The target was the bacterial monooxygenase YdhR: MKQLLVFEFPSTGPFGPEAEAAYADLADDIAGQEGLVWKVWTEDPQREVAGGVYLFADEASARAYVEKHTARLAGFGITDITATAYEVNEGLSRVDHALLER

The starting design was a 67-residue minibinder: MSPAEQRLARAAKNFDSPRAFRSMFAVMLKAFEKAKGGNLSEEDREFMRRLEPLSQRLAEEMERRQQ

The two are predicted to dock like this:
């Protein structure tokens, strides 16, 4: 069953175009993640948070990514991470034009 | 190894790309400097100097494993 993953953590930057430059190689790494269908990178400079919304093909791949990404962020000193996974209602989502496959 | 060095080494194991790892290291250093308001003590500079060569060695090790 497909999983929608919402990640959020405290961040003072970089944001916007500076983030695009700083995180380009990480984005490429994430693009190769097992089971990943897509990711939308999210940020809110005013609330000082960053994160992402991900669609994974199954629960196992989503869970593996949560463990991997949380560990690497913690290794760089990023804590207070929230990661919430949801099942996807595929029928309703397709009506609203969701791209659920690569 | 210090606790910070141990954390960095563990973080490296969660990357497939040495370039991605080094980019995140650069982000971490800028965040550290920002948290200090740009007022880096000599101790802060020593901390950064100690981590830089380790980051490079870890990235080179990742590259070799991909050969």
């Amino acid at each position: 069953m497909k999983q929608l993953l919402v990640f959020e953590f405290p961040s003072t930057g970089p944001f916007g175009p500076e983030a695009e430059a700083a995180y380009a190689d990480l984005a490429d790494d994430i693009a190769g993640q097992e089971g990943l269908v897509w990711k939308v990178w999210t940020e809110d400079p005013q609330r000082e948070v960053a994160g992402g919304v991900y669609l994974f093909a199954d629960e196992a791949s989503a869970r593996a990514y949560v463990e991997k990404h949380t560990a690497r962020l913690a290794g760089f000193g990023i804590t207070d991470i929230t990661a919430t996974a949801y099942e996807v209602n595929e029928g309703l989502s397709r009506v609203d034009h969701a791209l659920l496959e690569r | 190894m210090s606790p910070a060095e141990q954390r960095l080494a563990r973080a490296a194991k969660n990357f497939d790309s040495p370039r991605a790892f080094r980019s995140m290291f650069a982000v971490m250093l800028k965040a550290f400097e920002k948290a200090k308001g740009g007022n880096l003590s000599e101790e802060d500079r020593e901390f950064m100097r100690r981590l830089e060569p380790l980051s490079q060695r870890l990235a080179e090790e990742m590259e070799r494993r991909q050969q």

The site on YdhR had three parts: a loop running from T12 to P14, a helical stretch carrying Y23, D25, L26 and D29, and another running from K68 to F76. The binder met it with its first two helices and the loop between them, while its third helix made no steady contact. Binder residues L8, A11, F15, F21, M24, F25 and M28 gathered around target F76. Beside this nonpolar cluster, binder D16 formed a salt bridge with target K68, and binder R19 and S23 made polar contacts with target D25.

All structures and binding changes here were computed rather than measured, with each variant judged by how a structure prediction model scored its interface.

## Design 1: A31Q

A31Q, in the binder's second helix, was predicted to bind better than the starting design. Alanine had made no lasting contact, whereas glutamine reached the target loop and hydrogen-bonded to T12 and the backbone of G13. Its length and its amide, which can both donate and accept hydrogen bonds, probably suited the loop's available polar groups. Elsewhere, binder K34 stopped packing against target T12, and binder A11 picked up target R72. This became the working design.

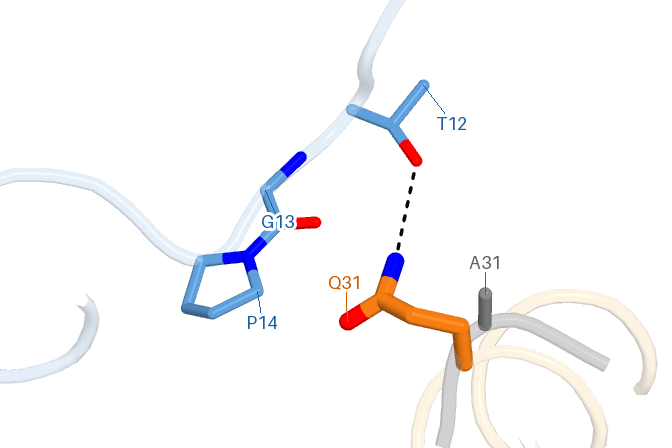
The A31Q substitution, with the old side chain in gray, the new one in orange, and target T12, G13 and P14 in blue. Each close-up shows one of several predicted models, with close polar atoms joined by dashes; only those that persist from model to model count as bonds in the text.

## Design 2: Q31H

Q31H was inferior to the working design by the score. Histidine only grazed target S11, T12 and G13, and the glutamine's hydrogen bonds were gone. Polarity alone was apparently not enough: a rigid ring may be unable to place its donor and acceptor where a flexible amide can. Q31 stayed.

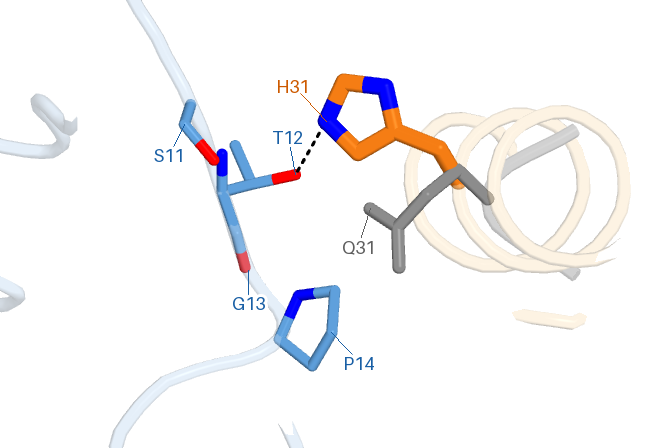
Q31H beside target S11, T12, G13 and P14.

## Design 3: N14Y + F25V

The pair N14Y + F25V was computed to be favorable. At the end of the first helix, tyrosine kept the asparagine's contacts with target K68 and R72, including a backbone hydrogen bond to R72, and added packing against A71. In the second helix, valine still met target F76 as phenylalanine had, although neighboring binder M24 lost touch with target L26.

An aromatic ring can lie well along the aliphatic parts of lysine and arginine, and a smaller residue at 25 may have eased crowding, but neither substitution was tested alone. Both entered the working design.

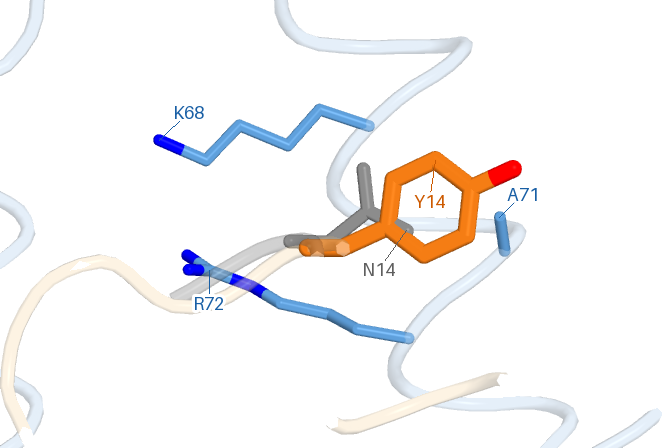
N14Y with target K68, A71 and R72.

## Design 4: A11G

A11G, in the first helix, was predicted to stabilize the complex. Alanine had rested against target R72, G75 and F76, while glycine only brushed A71, R72 and G75. Binder Y14 lost its backbone hydrogen bond to target R72, but a new one joined the backbones of binder L8 and target G75. Glycine usually costs a helix some stability, so the likely compensation was that removing the methyl group let the two main chains approach more closely. G11 was carried forward.

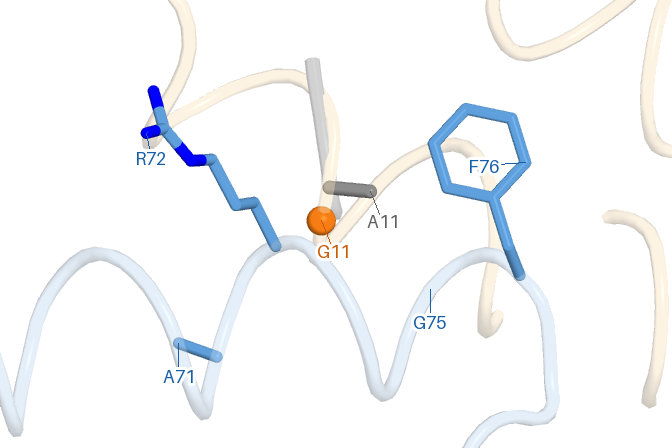
A11G opposite target A71, R72, G75 and F76.

## Design 5: G11A + K36N

With G11A + K36N, the binder was predicted to bind worse. The restored alanine regained its contacts with target R72, G75 and F76, but the hydrogen bond from binder L8 to target G75 disappeared, as did the salt bridge from binder D16 to target K68. Position 36, in the second helix, had no stable partner on the target as either residue. Read alongside design 4, this pointed to the methyl group at 11, though K36N could have contributed. Neither was kept.

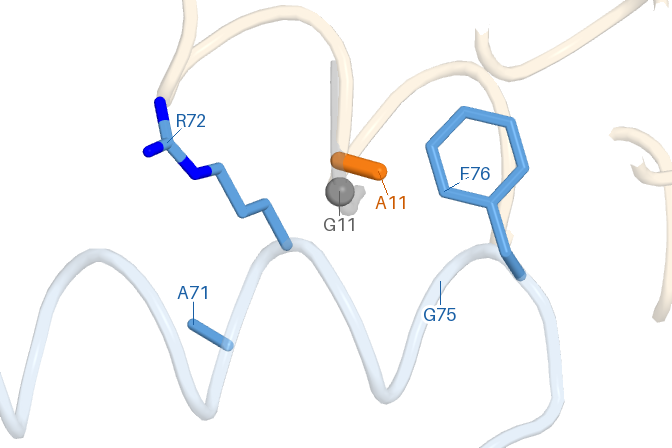
G11A opposite target A71, R72, G75 and F76.

## Design 6: Y14F + S23V

Y14F + S23V was predicted to be severely damaging. The binder could not be placed with confidence, so there were no new contacts to interpret. In the working design, Y14 had lain against target K68, A71 and R72, and S23, in the second helix, had hydrogen-bonded to target D25. Each substitution removed a hydroxyl. Valine could not have replaced serine's bond to the carboxylate, which was a plausible cause, but the two effects could not be separated. The pair was dropped.

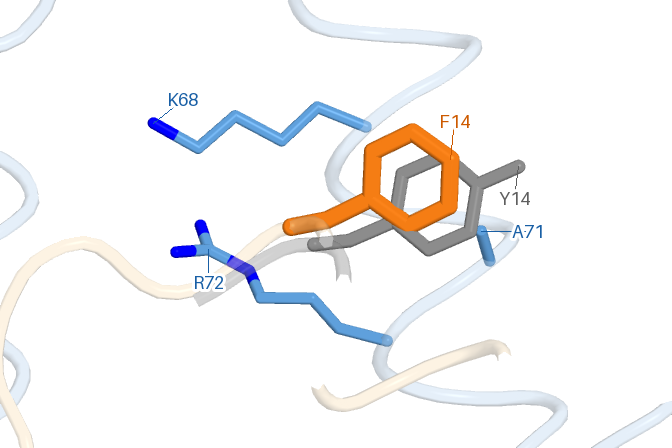
Y14F with target K68, A71 and R72.

## Design 7: S17L + M24Y

By the score, S17L + M24Y was far inferior, and it too gave no reliable pose. S17, in the binder's loop, had sat against target D29, and M24, in the second helix, against target Y23 and F76. Leucine may have been a poor neighbor for a carboxylate, or tyrosine too bulky and rigid for the methionine's space. The working design kept both original residues.

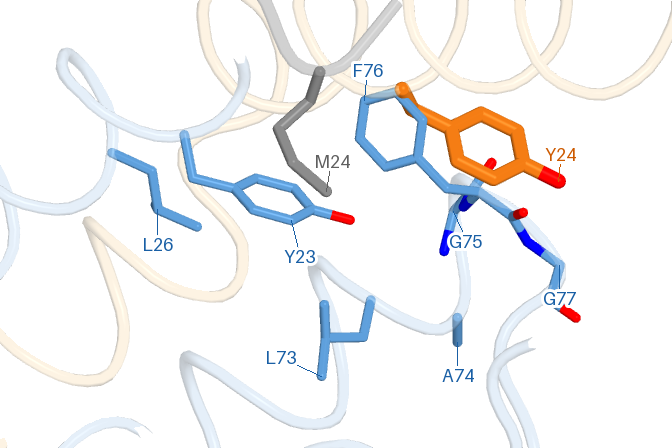
M24Y, with the variant laid onto the earlier design's pose, among target residues including Y23, L26, L73 and F76.

## Design 8: P53A + M62I

Two substitutions in the third helix, P53A + M62I, were predicted to be advantageous. Neither position engaged the target before or after. At the interface, binder A20 exchanged its contact with target D25 for contacts with L26 and D29. Replacing a proline could have regularized the helix and subtly adjusted the fold, but the contacts did not establish why the design improved or which substitution mattered. Both joined the working design.

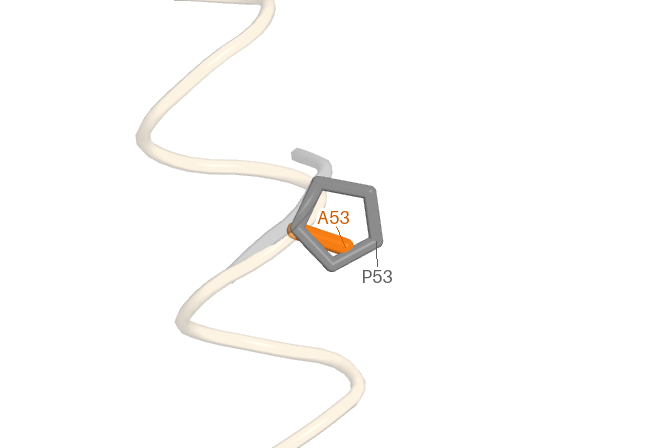
P53A, with no target residue close enough to be drawn.

## Design 9: M24F + K34N

M24F + K34N, both in the second helix, was predicted to destabilize the complex greatly. Phenylalanine kept target F76 but traded Y23 for L26, R72 and L73. Asparagine hydrogen-bonded to the backbone of target T12, a residue that lysine had only skimmed. Binder S23 and Q31 also gained hydrogen bonds, to the target's A22 backbone and S11 respectively.

Against these gains, binder D16 lost its salt bridge to target K68, and binder S17 and F21 came away from target D29 and F76. The ring may have wedged into the site and displaced its neighbors. That reading would also fit design 7, although neither design isolated position 24. Both substitutions were discarded.

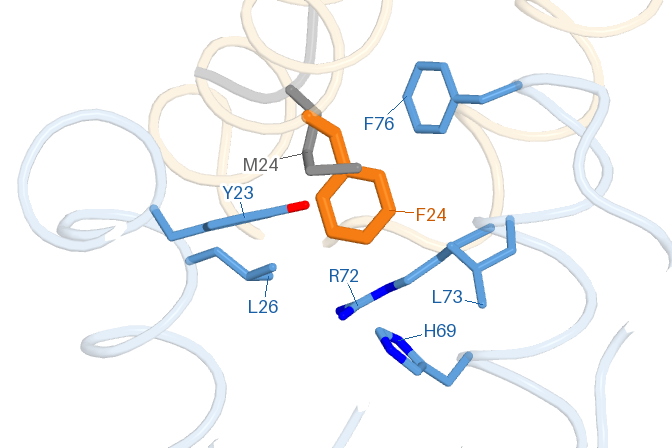
M24F among target Y23, L26, H69, R72, L73 and F76.

## Design 10: R19K + E46R

R19K + E46R was predicted to be tolerated, with no clear gain. Near the start of the second helix, lysine stayed against target D25 but lacked the arginine's salt bridge. Position 46, in the third helix, remained outside the interface. The working design did not change.

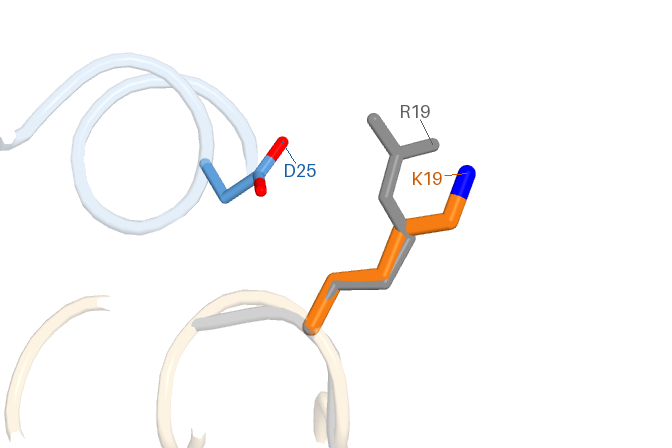
R19K beside target D25.

## Design 11: R19K

On its own, R19K was computed to be neutral. This time lysine preserved both the packing and the salt bridge with target D25, suggesting that either long, positively charged side chain could serve. Arginine was retained.

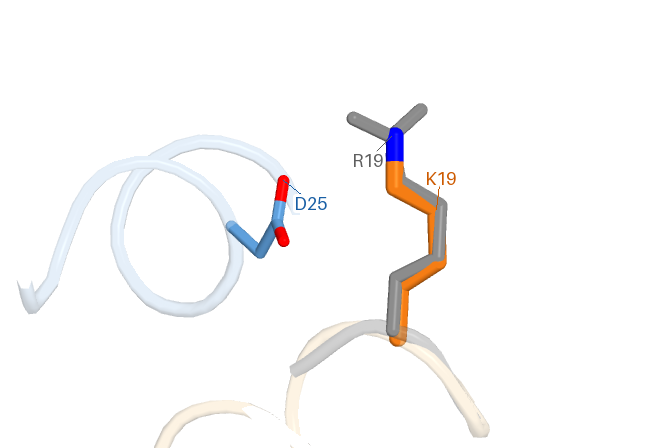
The single substitution R19K with target D25.

## Design 12: D44E

D44E left predicted binding essentially unchanged. It lengthened an acidic side chain in the third helix, where neither version held a contact with the target. Binder Q31 gained packing against target P14, to no evident benefit, and the substitution was not adopted.

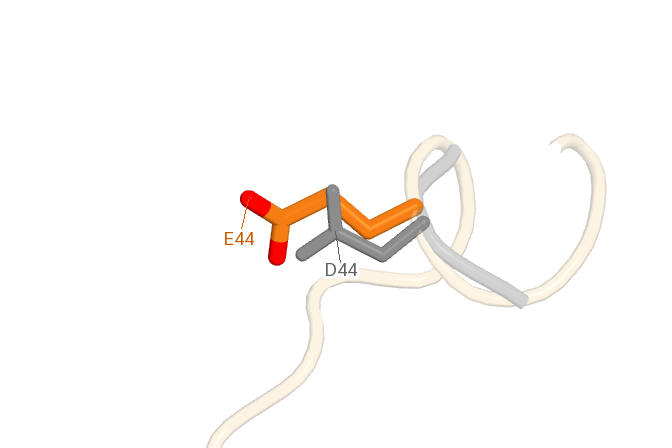
D44E, with no target residue near enough to show.

## Design 13: E52A + Q56E

E52A + Q56E came out about level with the working design by the score. The pair in effect moved a negative charge one turn along the third helix, between positions that lay off the interface, which probably explained the indifference. It was not carried forward.

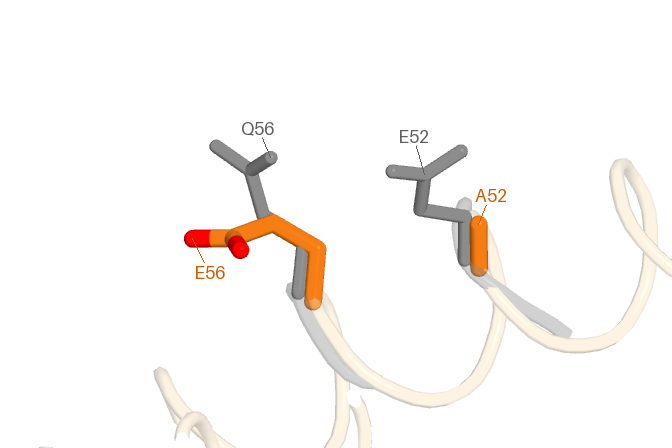
E52A + Q56E, with no target residue in drawing range.

## Design 14: G11S + F15R

G11S + F15R was computed to be strongly unfavorable, and the binder's placement became too uncertain to read. G11 had lightly touched target A71, R72 and G75, while F15, in the binder's loop, had packed against target R72 and F76. Serine put a side chain back where even alanine had seemed too large. Arginine replaced part of the nonpolar cluster with a positive charge that target R72 might repel. Either could have been responsible, and neither was kept.

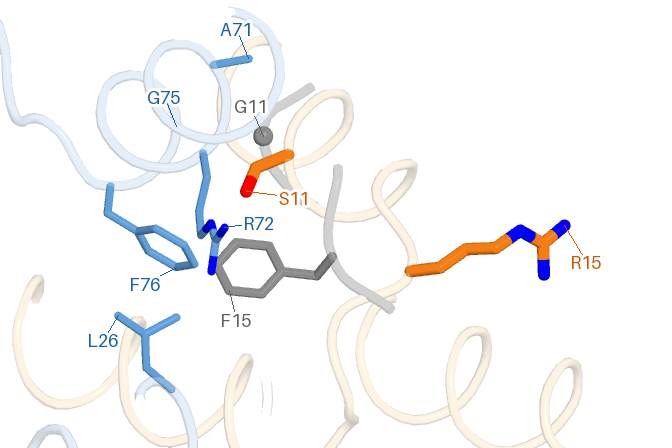
G11S + F15R with target L26, A71, R72, G75 and F76.

## Design 15: R19K + M48V

The combination R19K + M48V was predicted to bind about as well as the working design. Lysine again reproduced the arginine's packing and salt bridge with target D25, and position 48, in the third helix, had no persistent target contact as either residue. The working design stood.

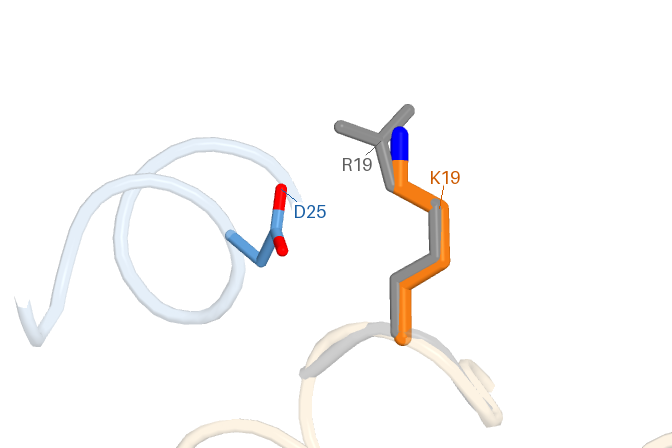
R19K next to target D25.

## Design 16: M48V

M48V alone was predicted to be tolerated, without advantage. Valine, like methionine, stayed clear of the target. Together with design 11, this argued that the previous result reflected two neutral substitutions and no hidden trade-off. M48 remained.

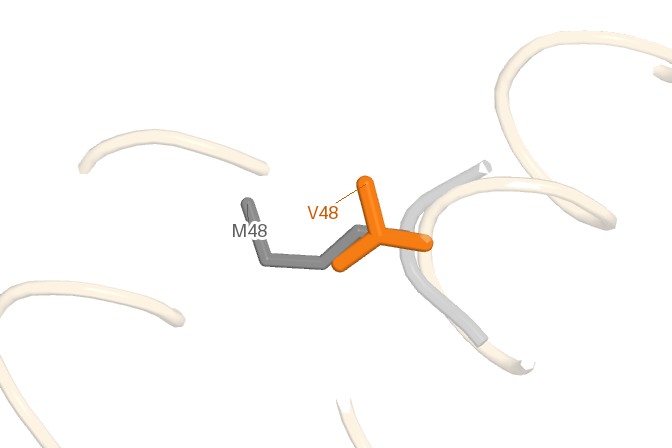
M48V, with no target residue close enough to appear.

## Design 17: R19K + E52A

R19K + E52A made no appreciable difference to the score. Lysine lay against target D25 without forming the salt bridge, and trimming the glutamate at 52 removed no target contact. Neither substitution was taken up.

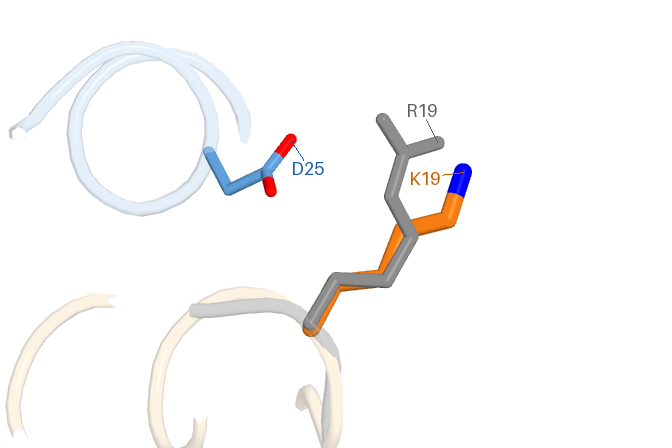
R19K alongside target D25.

## Design 18: R19K + R57E

R19K + R57E was computed to be neither favorable nor unfavorable. Lysine once more kept the packing on target D25 and gave up the salt bridge, while the charge reversal at 57 fell in the third helix, off the interface. The R19K designs fared alike with or without that bridge, so it probably contributed little. The working design was left as it was.

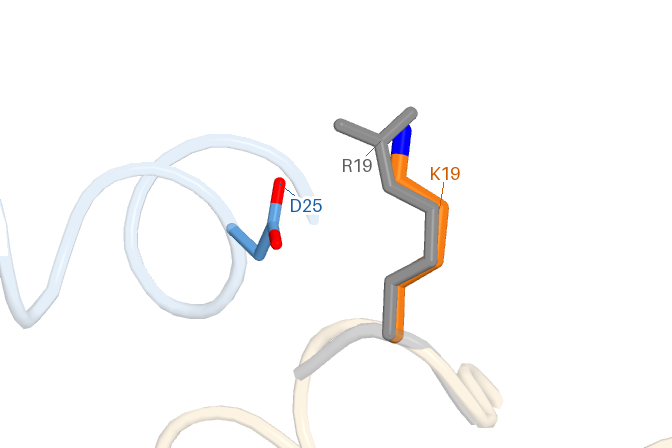
R19K shown with target D25.

## The final design

The best binder was design 8, which carried A11G + N14Y + F25V + A31Q + P53A + M62I relative to the start. It was predicted to bind far better than the starting design, and its interface was modelled with confidence.

Its sequence was: MSPAEQRLARGAKYFDSPRAFRSMVAVMLKQFEKAKGGNLSEEDREFMRRLEALSQRLAEEIERRQQ

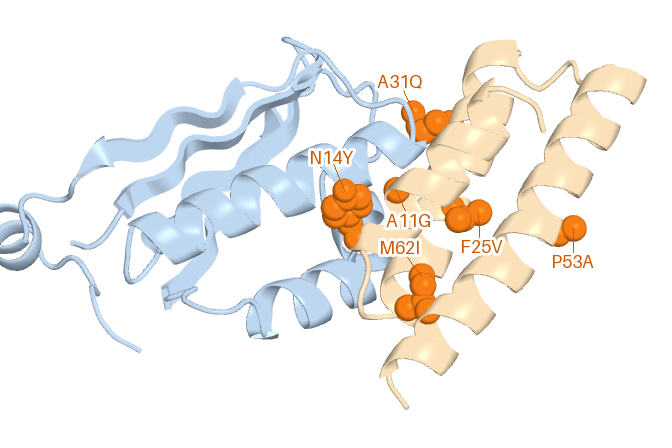
The whole final complex, with the target in pale blue, the binder in pale orange, and the side chains that differ from the start as orange spheres.

## What the predictions favored

The predictions favored a binder that surrounded target F76 with nonpolar side chains, here L8, F15, F21, M24, V25 and M28, with M24 and V27 also covering target Y23. Glycine was preferred at binder position 11, probably because it let the L8 backbone reach target G75. Position 31 did best with glutamine, whose amide bonded to the target loop at T12 and G13. Tyrosine at 14, lying along target K68, A71 and R72, was favorable in combination with valine at 25. At the polar edge, the best design kept binder D16 paired with target K68, and small serines at 17 and 23 against target D29 and D25. Position 19 accepted arginine or lysine. The third helix tolerated every substitution tried, and improved the prediction only with P53A + M62I.

The predictions argued against a side chain at binder position 11 and against histidine at 31. They also cautioned against an aromatic ring at 24, a positive charge at 15, nonpolar replacements for the serines at 17 and 23, and loss of the hydroxyl at 14, although each of these was seen only alongside a second substitution. New contacts were no guarantee of better predicted binding when established ones around target F76 and K68 were lost.